# Interface substitutions in a minibinder against methylated-DNA--protein-cysteine methyltransferase

The target was the methylated-DNA--protein-cysteine methyltransferase from Bacillota.

Target sequence: MGIEYYDFNTVLGKMIIFFSNRGLVYLNLLDGNEEDVVKFANGKYGQTRKIDGLNYDYHKQIIEYLDGRLKEFFLPLDLRGTDFQKKVWFELLKIPYGETRTYKEIAMNIGSPKAYRAVGGALNKNPILIVVPCHRVIGSNGHLVGFGGGLDLKERLLALERDN

Starting minibinder sequence: MEEILEAVRKALKSKKNPNDKIIERIMKEIIEENKDIEELDVEDYIDVGEWLYDNFDNFVKNPKKAKEDGIVDDEELEELEELKKELE

Predicted starting complex, target first:
């Protein structure tokens, strides 16, 4: 069918997850009006449908990760974006738990070393928070730089991975 | 090139920063520097612009840090340092 979604609670607060028959399409914090997120998703992905999450396990791994009990996701992904965005996001998926890379390293590894600022744009548009690990990309000297989930979340996820 | 710049300006019309001129100059430089990268399209440049607007105040707060992090180049560092002095 089309894109389906549900929300679930985590230690970060309520999150919302969207998926197709091919896999995860969108995952983010739900810290505002659900109607606005759904309207955004309907415009981007076509008509979406809310379902009961009881028959799905997508959120289970997210909860396990946030509890420090999971270091590698085994979830199908349906990444939708520009060719450049997908090159960046697939490169992020190669960054192991507890490790970091710089913007320039990502740009170099995708074959476009001058595009390190465009990498920043792609990180800001990460559709699948946490699972596509944009929080693992940092500045060249180890400083944290803004991304779509906010600096506080980035620091929290890095600390979680460092401590476990 | 001109179509890319116009599309970016249109998409970011709702973004506001007292330093829009500096942000736009940085955007023009990025588009020119990256024009030979085939995978970058208009949507990617819009994403860069949004990212710049969202992070610009942090870059102004510590320009040397932004340079050391590889976010800005030497010319952009000079501009941000001048802007920081004006705000102090």
């Amino acid at each position: 069918m089309g894109i389906e979604y549900y929300d679930f609670n985590t230690v970060l607060g309520k999150m919302i997850i969207f998926f197709s028959n091919r896999g995860l399409v969108y995952l983010n914090l739900l810290d505002g009006n659900e109607e606005d997120v759904v309207k955004f998703a309907n415009g981007k992905y076509g008509q979406t449908r809310k379902i009961d999450g009881l028959n799905y396990d997508y959120h289970k791994q997210i909860i396990e990760y946030l509890d420090g009990r999971l270091k590698e996701f085994f979830l199908p992904l349906d990444l939708r974006g520009t060719d450049f965005q997908k090159k960046v996001w697939f490169e992020l998926l190669k960054i192991p738990y507890g490790e970091t890379r710089t913007y320039k390293e990502i740009a170099m590894n995708i074959g476009s070393p001058k595009a390190y600022r465009a990498v920043g744009g792609a990180l800001n548009k990460n559709p699948i928070l946490i699972v596509v690990p944009c929080h693992r990309v940092i500045g060249s000297n180890g400083h944290l730089v803004g991304f779509g989930g906010g600096l506080d979340l980035k620091e929290r996820l890095l600390a979680l991975e460092r401590d476990n | 090139m001109e179509e890319i710049l116009e599309a970016v300006r249109k998409a970011l019309k709702s973004k506001k920063n007292p330093n829009d001129k500096i942000i736009e100059r940085i955007m023009k430089e990025i588009i020119e520097e990256n024009k030979d990268i085939e995978e970058l399209d208009v949507e990617d440049y819009i994403d860069v612009g949004e990212w710049l607007y969202d992070n610009f105040d942090n870059f102004v707060k510590n320009p040397k840090k932004a340079k050391e992090d590889g976010i800005v180049d030497d010319e952009e560092l000079e501009e941000l340092e001048e802007l920081k002095k004006e705000l102090e």

All structures and binding effects described here were computed, and none was measured.

## The binder's loops and neighbouring helices

For the p.Ile26Tyr + p.Glu39Met variant, the predicted binding affinity declined relative to the starting design. Glu39, in the binder loop between helices 2 and 3, had rested against target Phe84 and Lys87 and formed a salt bridge with the lysine. Methionine still touched both residues but, being uncharged, could not keep the bridge. In binder helix 2, Ile26 had grazed target Arg117, whereas the larger tyrosine found no lasting partner. Binder Lys65 and Asp69 also parted from target His143 and Gly139, respectively. Loss of the charge pair was a plausible cause, although the substitutions were not tested separately. The starting design remained the template, meaning the best design so far and the one on which the next variant was built.

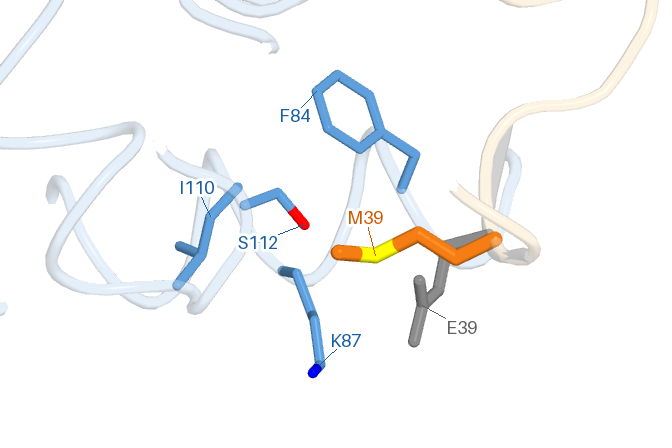
The binder's p.Glu39Met substitution is shown near target Phe84 and Lys87, with the old side chain in gray, the new one in orange and target residues in blue. Each close-up shows one of several predicted models, with close polar atoms joined by dashes; the discussion ignores those that don't recur across predictions.

The p.Asp44Met + p.Ile71Asp variant was classified by the prediction as strongly affinity-reducing. In the template, Asp44 of binder helix 3 hydrogen-bonded to target Thr82 and lay against both Thr82 and Phe84, while binder loop residue Ile71 only brushed target Arg117. The variant could not be placed reliably on the target, so its contacts were unknown. Methionine could hardly have reproduced the aspartate's hydrogen bond, and a charge in place of isoleucine may have unsettled the loop. Neither substitution was kept.

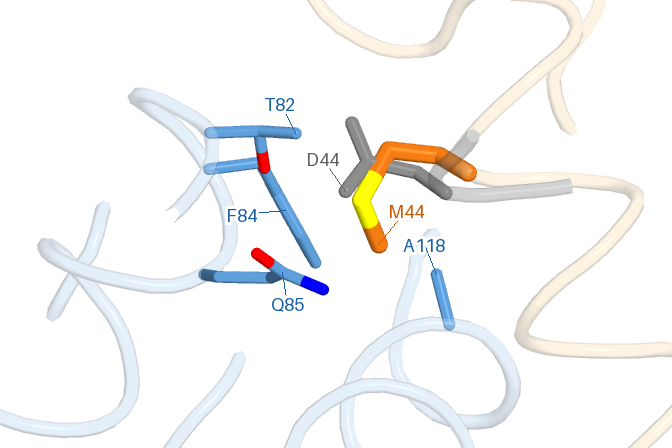
The binder's p.Asp44Met substitution is shown with target Thr82, Phe84, Gln85 and Ala118.

Compared with the template, p.Val72Met was predicted to reduce affinity for the target. This binder loop valine had made only marginal contact with target Arg117, and methionine made no persistent contact at all. Elsewhere, Trp51 of binder helix 3 lost its packing against target Tyr103. Exchanging a compact, branched side chain for a long, flexible one may therefore have altered how the binder sat, and the valine was retained.

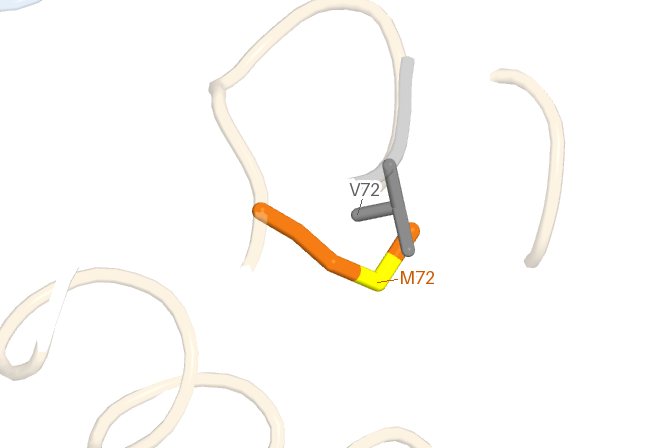
The p.Val72Met site is shown with the old binder superimposed on the new pose and no target residue near enough to draw.

The p.Glu76Asp variant's modelled engagement with the target faded. Glu76, in binder helix 5, had just reached target Arg117. Aspartate, which carries the same charge on a shorter side chain, had no stable contact, and binder Asp69 moved off target Gly139. Reduced reach toward the arginine may have mattered, but so faint an original contact explained the result only in part. The template was unchanged.

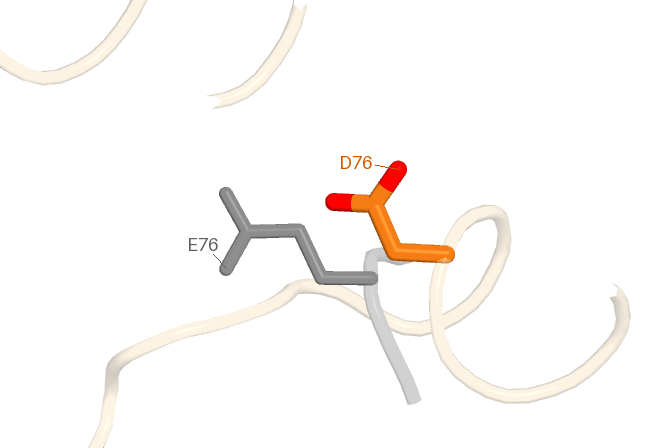
The p.Glu76Asp site is shown with the earlier binder overlaid on the new pose and no target residue within drawing range.

## Surfaces flanking helix 3

For p.Asp69Leu + p.Gly70Asp, the computed verdict was a roughly equivalent binder. Asp69 of binder helix 4 had lain against target Gly139, whereas leucine settled among the hydrophobic side chains of target Tyr103, Ile138 and Phe147. In the adjoining binder loop, Gly70 had skimmed target Lys104 and Tyr116; aspartate pressed against both and formed a salt bridge with the lysine. Binder Asn58, Phe59 and Asn62 also gathered around target Phe147, while binder Trp51 lost contact with target Gly121. These chemically sensible additions brought no net predicted gain, perhaps because the rearrangement carried its own cost, and the pair was not adopted.

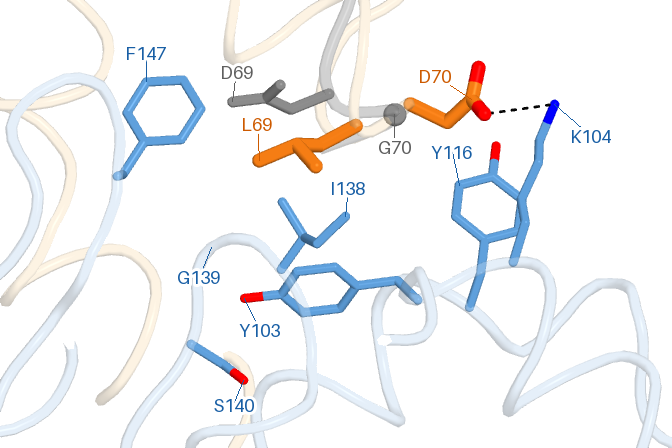
The binder's p.Asp69Leu + p.Gly70Asp substitutions are shown with target residues including Tyr103, Lys104, Tyr116, Ile138 and Phe147.

For the p.Asn34Thr + p.Lys65Tyr variant, the predicted binding affinity improved. Asn34 of binder helix 2 had made glancing contact with target Lys114 and Ala115, and threonine fitted against Ala115, a small nonpolar partner suited to its methyl group. In binder helix 4, tyrosine met target His143 as lysine had, but an aromatic ring probably complemented the histidine better than a flexible, positively charged chain. Binder Trp51 gained contact with target Val145, and binder Asp69 hydrogen-bonded to target Ser140, although binder Ile37 left target Ser112. The benefit could not be assigned to either substitution alone, and both were carried into the new template.

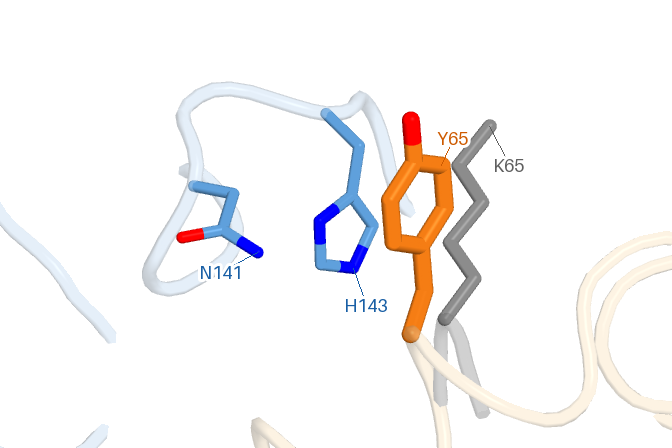
The binder's p.Lys65Tyr substitution is shown beside target Asn141 and His143.

Compared with this template, p.Thr34Ile + p.Leu40Phe was predicted to leave affinity about the same. Isoleucine at binder position 34 gave up the packing against target Ala115 and only grazed Ala118. In the following binder loop, phenylalanine kept the contact that Leu40 had made with target Phe84 and extended to Ala118. Binder Glu38 took over from Glu39 both the contact with target Phe84 and the salt bridge to Lys87. Binder Ile37 also reached target Lys114, while the template's salt bridge from binder Glu29 to target Arg117 was lost. Gains and losses appeared to cancel, and the template stood.

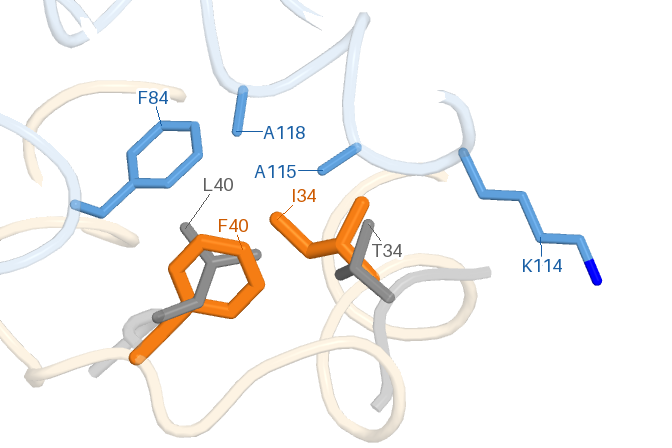
The binder's p.Thr34Ile + p.Leu40Phe substitutions are shown with target Phe84, Lys114, Ala115 and Ala118.

The p.Glu39Gly + p.Glu68Phe variant's engagement with the target was expected to weaken. With no side chain at binder position 39, the salt bridge to target Lys87 disappeared, and packing against Phe84 dwindled to slight contact with Asp83 and Phe84. In binder helix 4, Glu68 had hydrogen-bonded to target Asn141, whereas phenylalanine merely brushed target Lys104, Ser140 and Asn141. Each substitution removed a polar interaction, so either could have been responsible. Both were discarded.

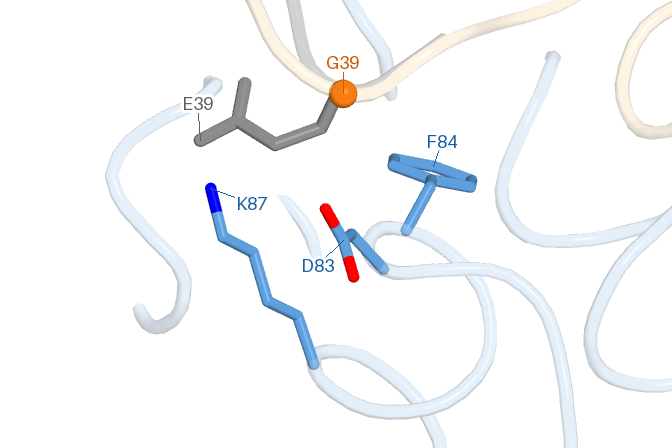
The binder's p.Glu39Gly substitution is shown with target Asp83, Phe84 and Lys87.

The prediction classified p.Glu50His + p.Gly70Trp as strongly affinity-reducing. Glu50 of binder helix 3 had formed a salt bridge with target Lys125, and histidine, lacking the negative charge, held no consistent contact. In the current template, binder Gly70 made a backbone hydrogen bond to target Tyr116; tryptophan replaced this with packing against Lys104 and Tyr116. Binder Trp51 meanwhile lost its contact with target Val145 and its hydrogen bond to the backbone of target Gly146. The added aromatic surface apparently could not compensate for the missing polar interactions, and the variant was set aside.

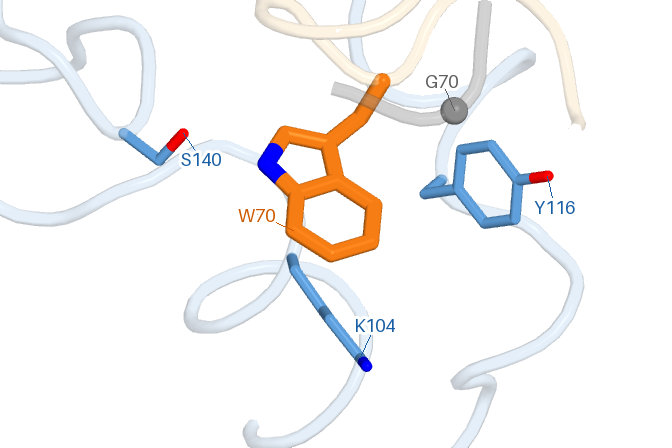
The binder's p.Gly70Trp substitution is shown with target Lys104, Tyr116 and Ser140.

## The periphery of the interface

The predicted verdict on p.Ser14Gly + p.Leu77Tyr was a binder comparable to the template. Neither binder position, 14 in a loop and 77 in helix 5, maintained contact with the target before or after substitution. This probably explained why a more flexible loop residue and a larger helical side chain made little difference. They were not carried forward.

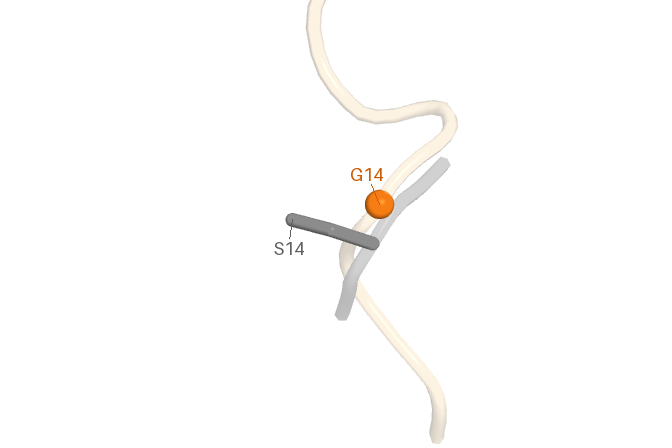
The binder's p.Ser14Gly substitution is shown with no target residue close enough to include.

For the p.Asp41Gln variant, the computed binding affinity held roughly steady. Asp41, in the binder loop preceding helix 3, had lightly touched target Thr82, and glutamine had no regular partner. Neither that contact nor the negative charge seemed to contribute much, and the template kept its aspartate.

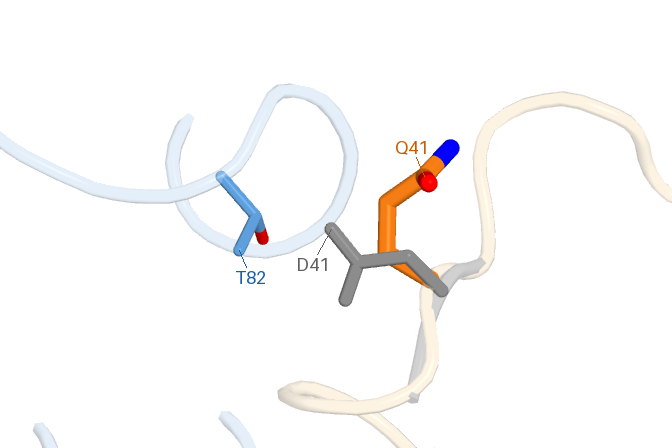
The binder's p.Asp41Gln substitution is shown near target Thr82.

## Helices 2 and 3 and their surroundings

Relative to the template, p.Glu29Asp was predicted to lower affinity. Glu29 of binder helix 2 had formed a salt bridge with target Arg117, which aspartate scarcely reached. The backbone hydrogen bond from binder Gly70 to target Tyr116 was also lost, although binder Ile37 gained contact with target Lys114. Because this single substitution preserved charge, it suggested that the extra methylene group of glutamate was needed to position the carboxylate. Glu29 was retained.

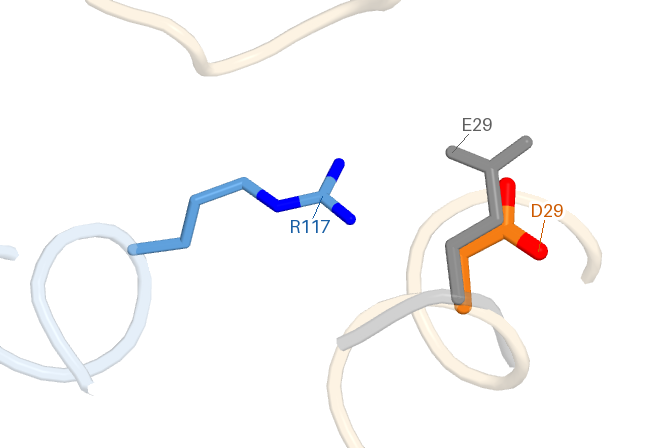
The binder's p.Glu29Asp substitution is shown with target Arg117.

The p.Asp44Leu + p.Gly70Ile variant's modelled engagement with the target fell sharply. No dependable arrangement of the complex emerged, so only the former contacts could guide interpretation. The leucine side chain could not supply the hydrogen bond from binder Asp44 to target Thr82. Isoleucine, far more restricted in conformation than glycine, may also have disrupted the backbone hydrogen bond between binder position 70 and target Tyr116. Their separate effects were unresolved, and neither entered the template.

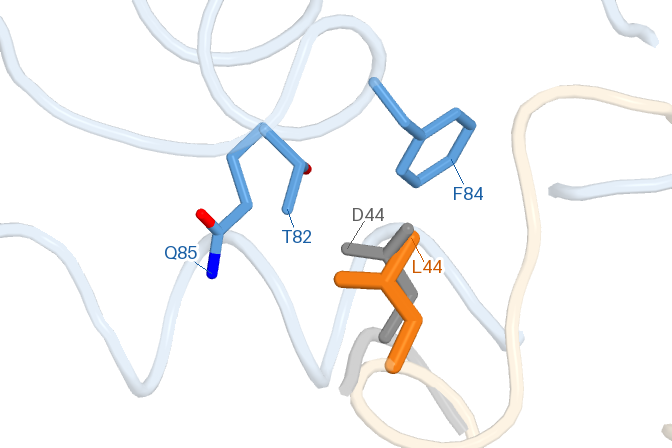
The binder's p.Asp44Leu substitution is shown with target Thr82, Phe84 and Gln85.

The p.Asn58Arg + p.Tyr65Lys variant was computationally classified as affinity-reducing. Asn58 of binder helix 3 had been at the edge of contact with target Leu151, and the longer arginine lay against both Asn141 and Leu151. The restored lysine at binder position 65, however, did not keep the tyrosine's contact with target His143. Binder Trp51 and Asn55 lost their hydrogen bonds to the backbone of target Gly146, and Trp51 also left target Val145. These losses seemed to outweigh the additions, which included a salt bridge from binder Glu76 to target Arg117. The result was consistent with a useful role for binder Tyr65 without isolating it, and the template was kept.

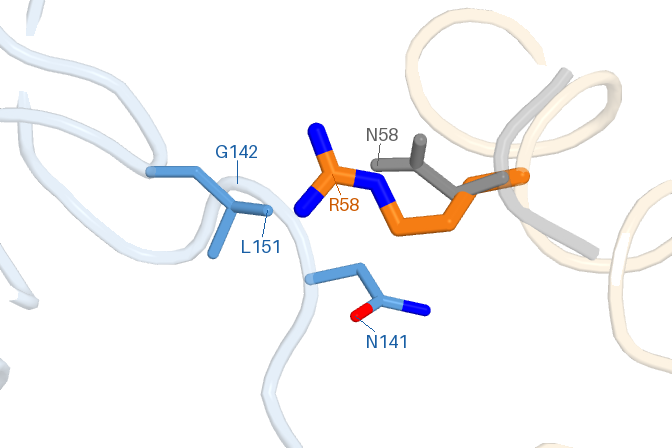
The binder's p.Asn58Arg substitution is shown with target Asn141, Gly142 and Leu151.

For p.Ile30Val, the computed verdict was an improved binder. Both isoleucine and valine at this helix 2 position lay against target Arg117, but after the substitution Val48 and Trp51 of binder helix 3 did so as well. Arginine offers an aliphatic stem and a flat guanidinium face for packing, and trimming one carbon from the binder may have let its helices close around them more snugly. This variant became the template.

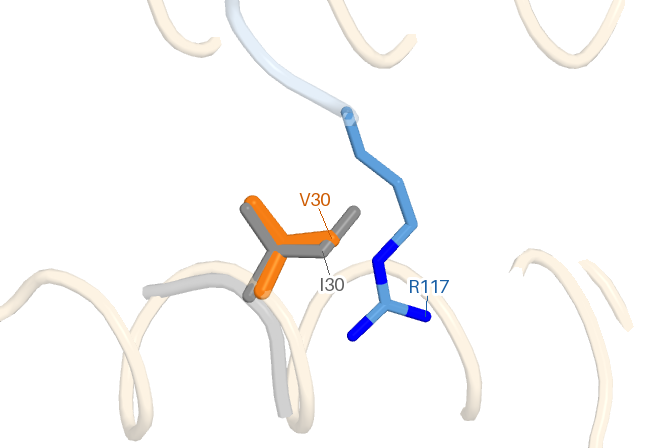
The binder's p.Ile30Val substitution is shown against target Arg117.

For the p.Asp44Asn + p.Val48Thr variant, the predicted binding affinity rose. Both positions lay in binder helix 3. Asparagine preserved the hydrogen bond to target Thr82 and the contact with Phe84, though it no longer packed against Thr82. Threonine, similar in shape to valine, stayed against target Arg117 and Ala118. A neutral amide may have been easier to accommodate beside the phenylalanine ring, or a hydroxyl may have suited the arginine's surroundings, but the nearly unchanged contacts did not settle the matter. Both substitutions joined the template.

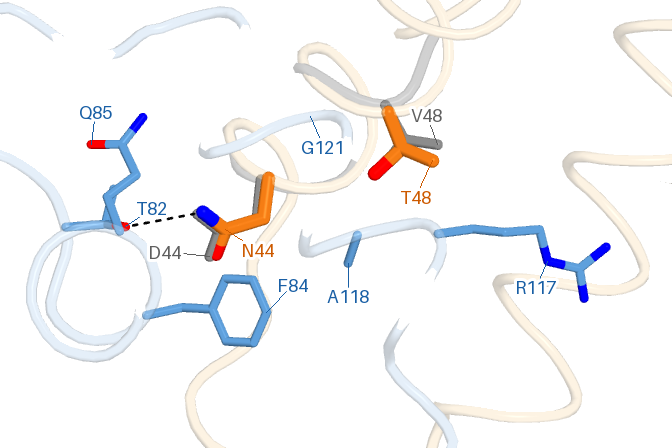
The binder's p.Asp44Asn + p.Val48Thr substitutions are shown with target residues including Thr82, Phe84, Arg117 and Ala118.

Compared with that template, p.Val42Leu was predicted to roughly preserve affinity. Although position 42 belonged to binder helix 3, neither valine nor leucine made sustained contact with the target. The conservative exchange presumably left the binding face undisturbed, and it was not adopted.

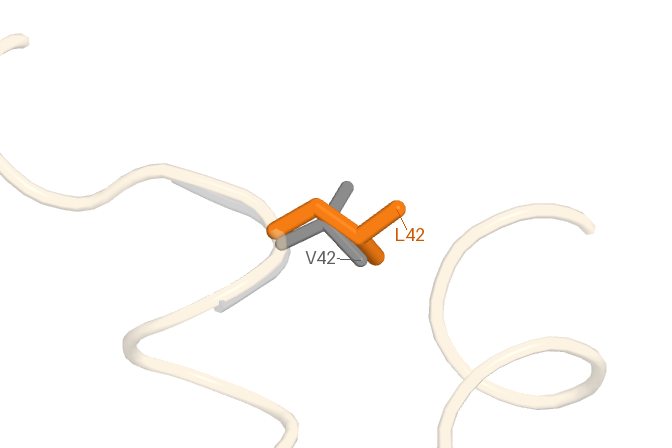
The binder's p.Val42Leu substitution is shown with no target residue near enough to appear.

## The resulting interface

The best design overall carried p.Ile30Val + p.Asn34Thr + p.Asp44Asn + p.Val48Thr + p.Lys65Tyr. It was predicted to bind far better than the starting design, and its interface was modelled with confidence.

Final minibinder sequence: MEEILEAVRKALKSKKNPNDKIIERIMKEVIEETKDIEELDVENYIDTGEWLYDNFDNFVKNPKYAKEDGIVDDEELEELEELKKELE

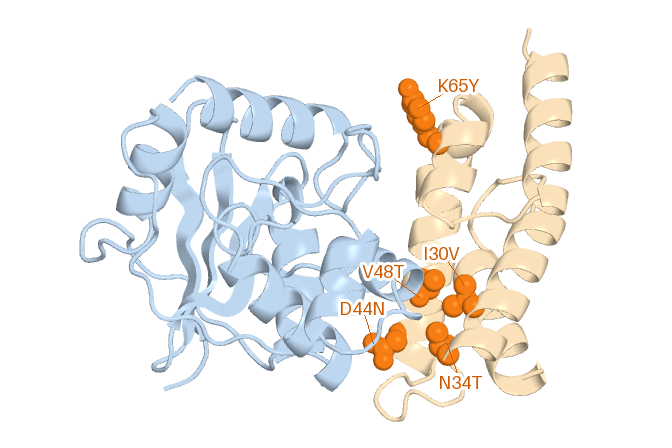
The whole final complex is shown with the target in pale blue, the binder in pale orange and the side chains that differ from the start as orange spheres.

The predictions favoured an interface centred on binder helix 3. There, Trp51 spread its ring across target Tyr103, Arg117, Gly120, Gly121, Asn124 and Val145 and hydrogen-bonded to the backbone of Gly146. Around it, binder Asp47, Glu50, Asp54 and Asn55 made polar interactions with target Gln85, Lys125, Asn124 and Gly146, respectively. Of these binder residues only Glu50 was ever substituted, so the case for the others rested on the modelled structure. On the same helix, the preferred combination was Asn44, a small hydrogen-bonding partner for target Thr82, together with a compact threonine at position 48.

Around target Arg117, the predictions favoured long acidic side chains, as in binder Glu29 and Glu33, with valine rather than isoleucine at position 30. At the flanks, they favoured a loop glutamate able to pair with target Lys87 and a hydrophobic residue at binder position 40 against target Phe84. Binder Thr34 and Tyr65, facing target Ala115 and His143, were favoured as a pair.

The predictions argued against shortening binder Glu29 or Glu76 and against methionine at position 72. Less certainly, because the evidence came from paired substitutions, they disfavoured hydrophobic side chains at binder position 44, loss of the acid at 39 or 50, and bulky hydrophobic residues at 70, where glycine was retained and aspartate was tolerated alongside Leu69. Additional contacts alone did not ensure higher predicted affinity; the favoured substitutions refined the fit while keeping the main hydrogen bonds and salt bridges in place.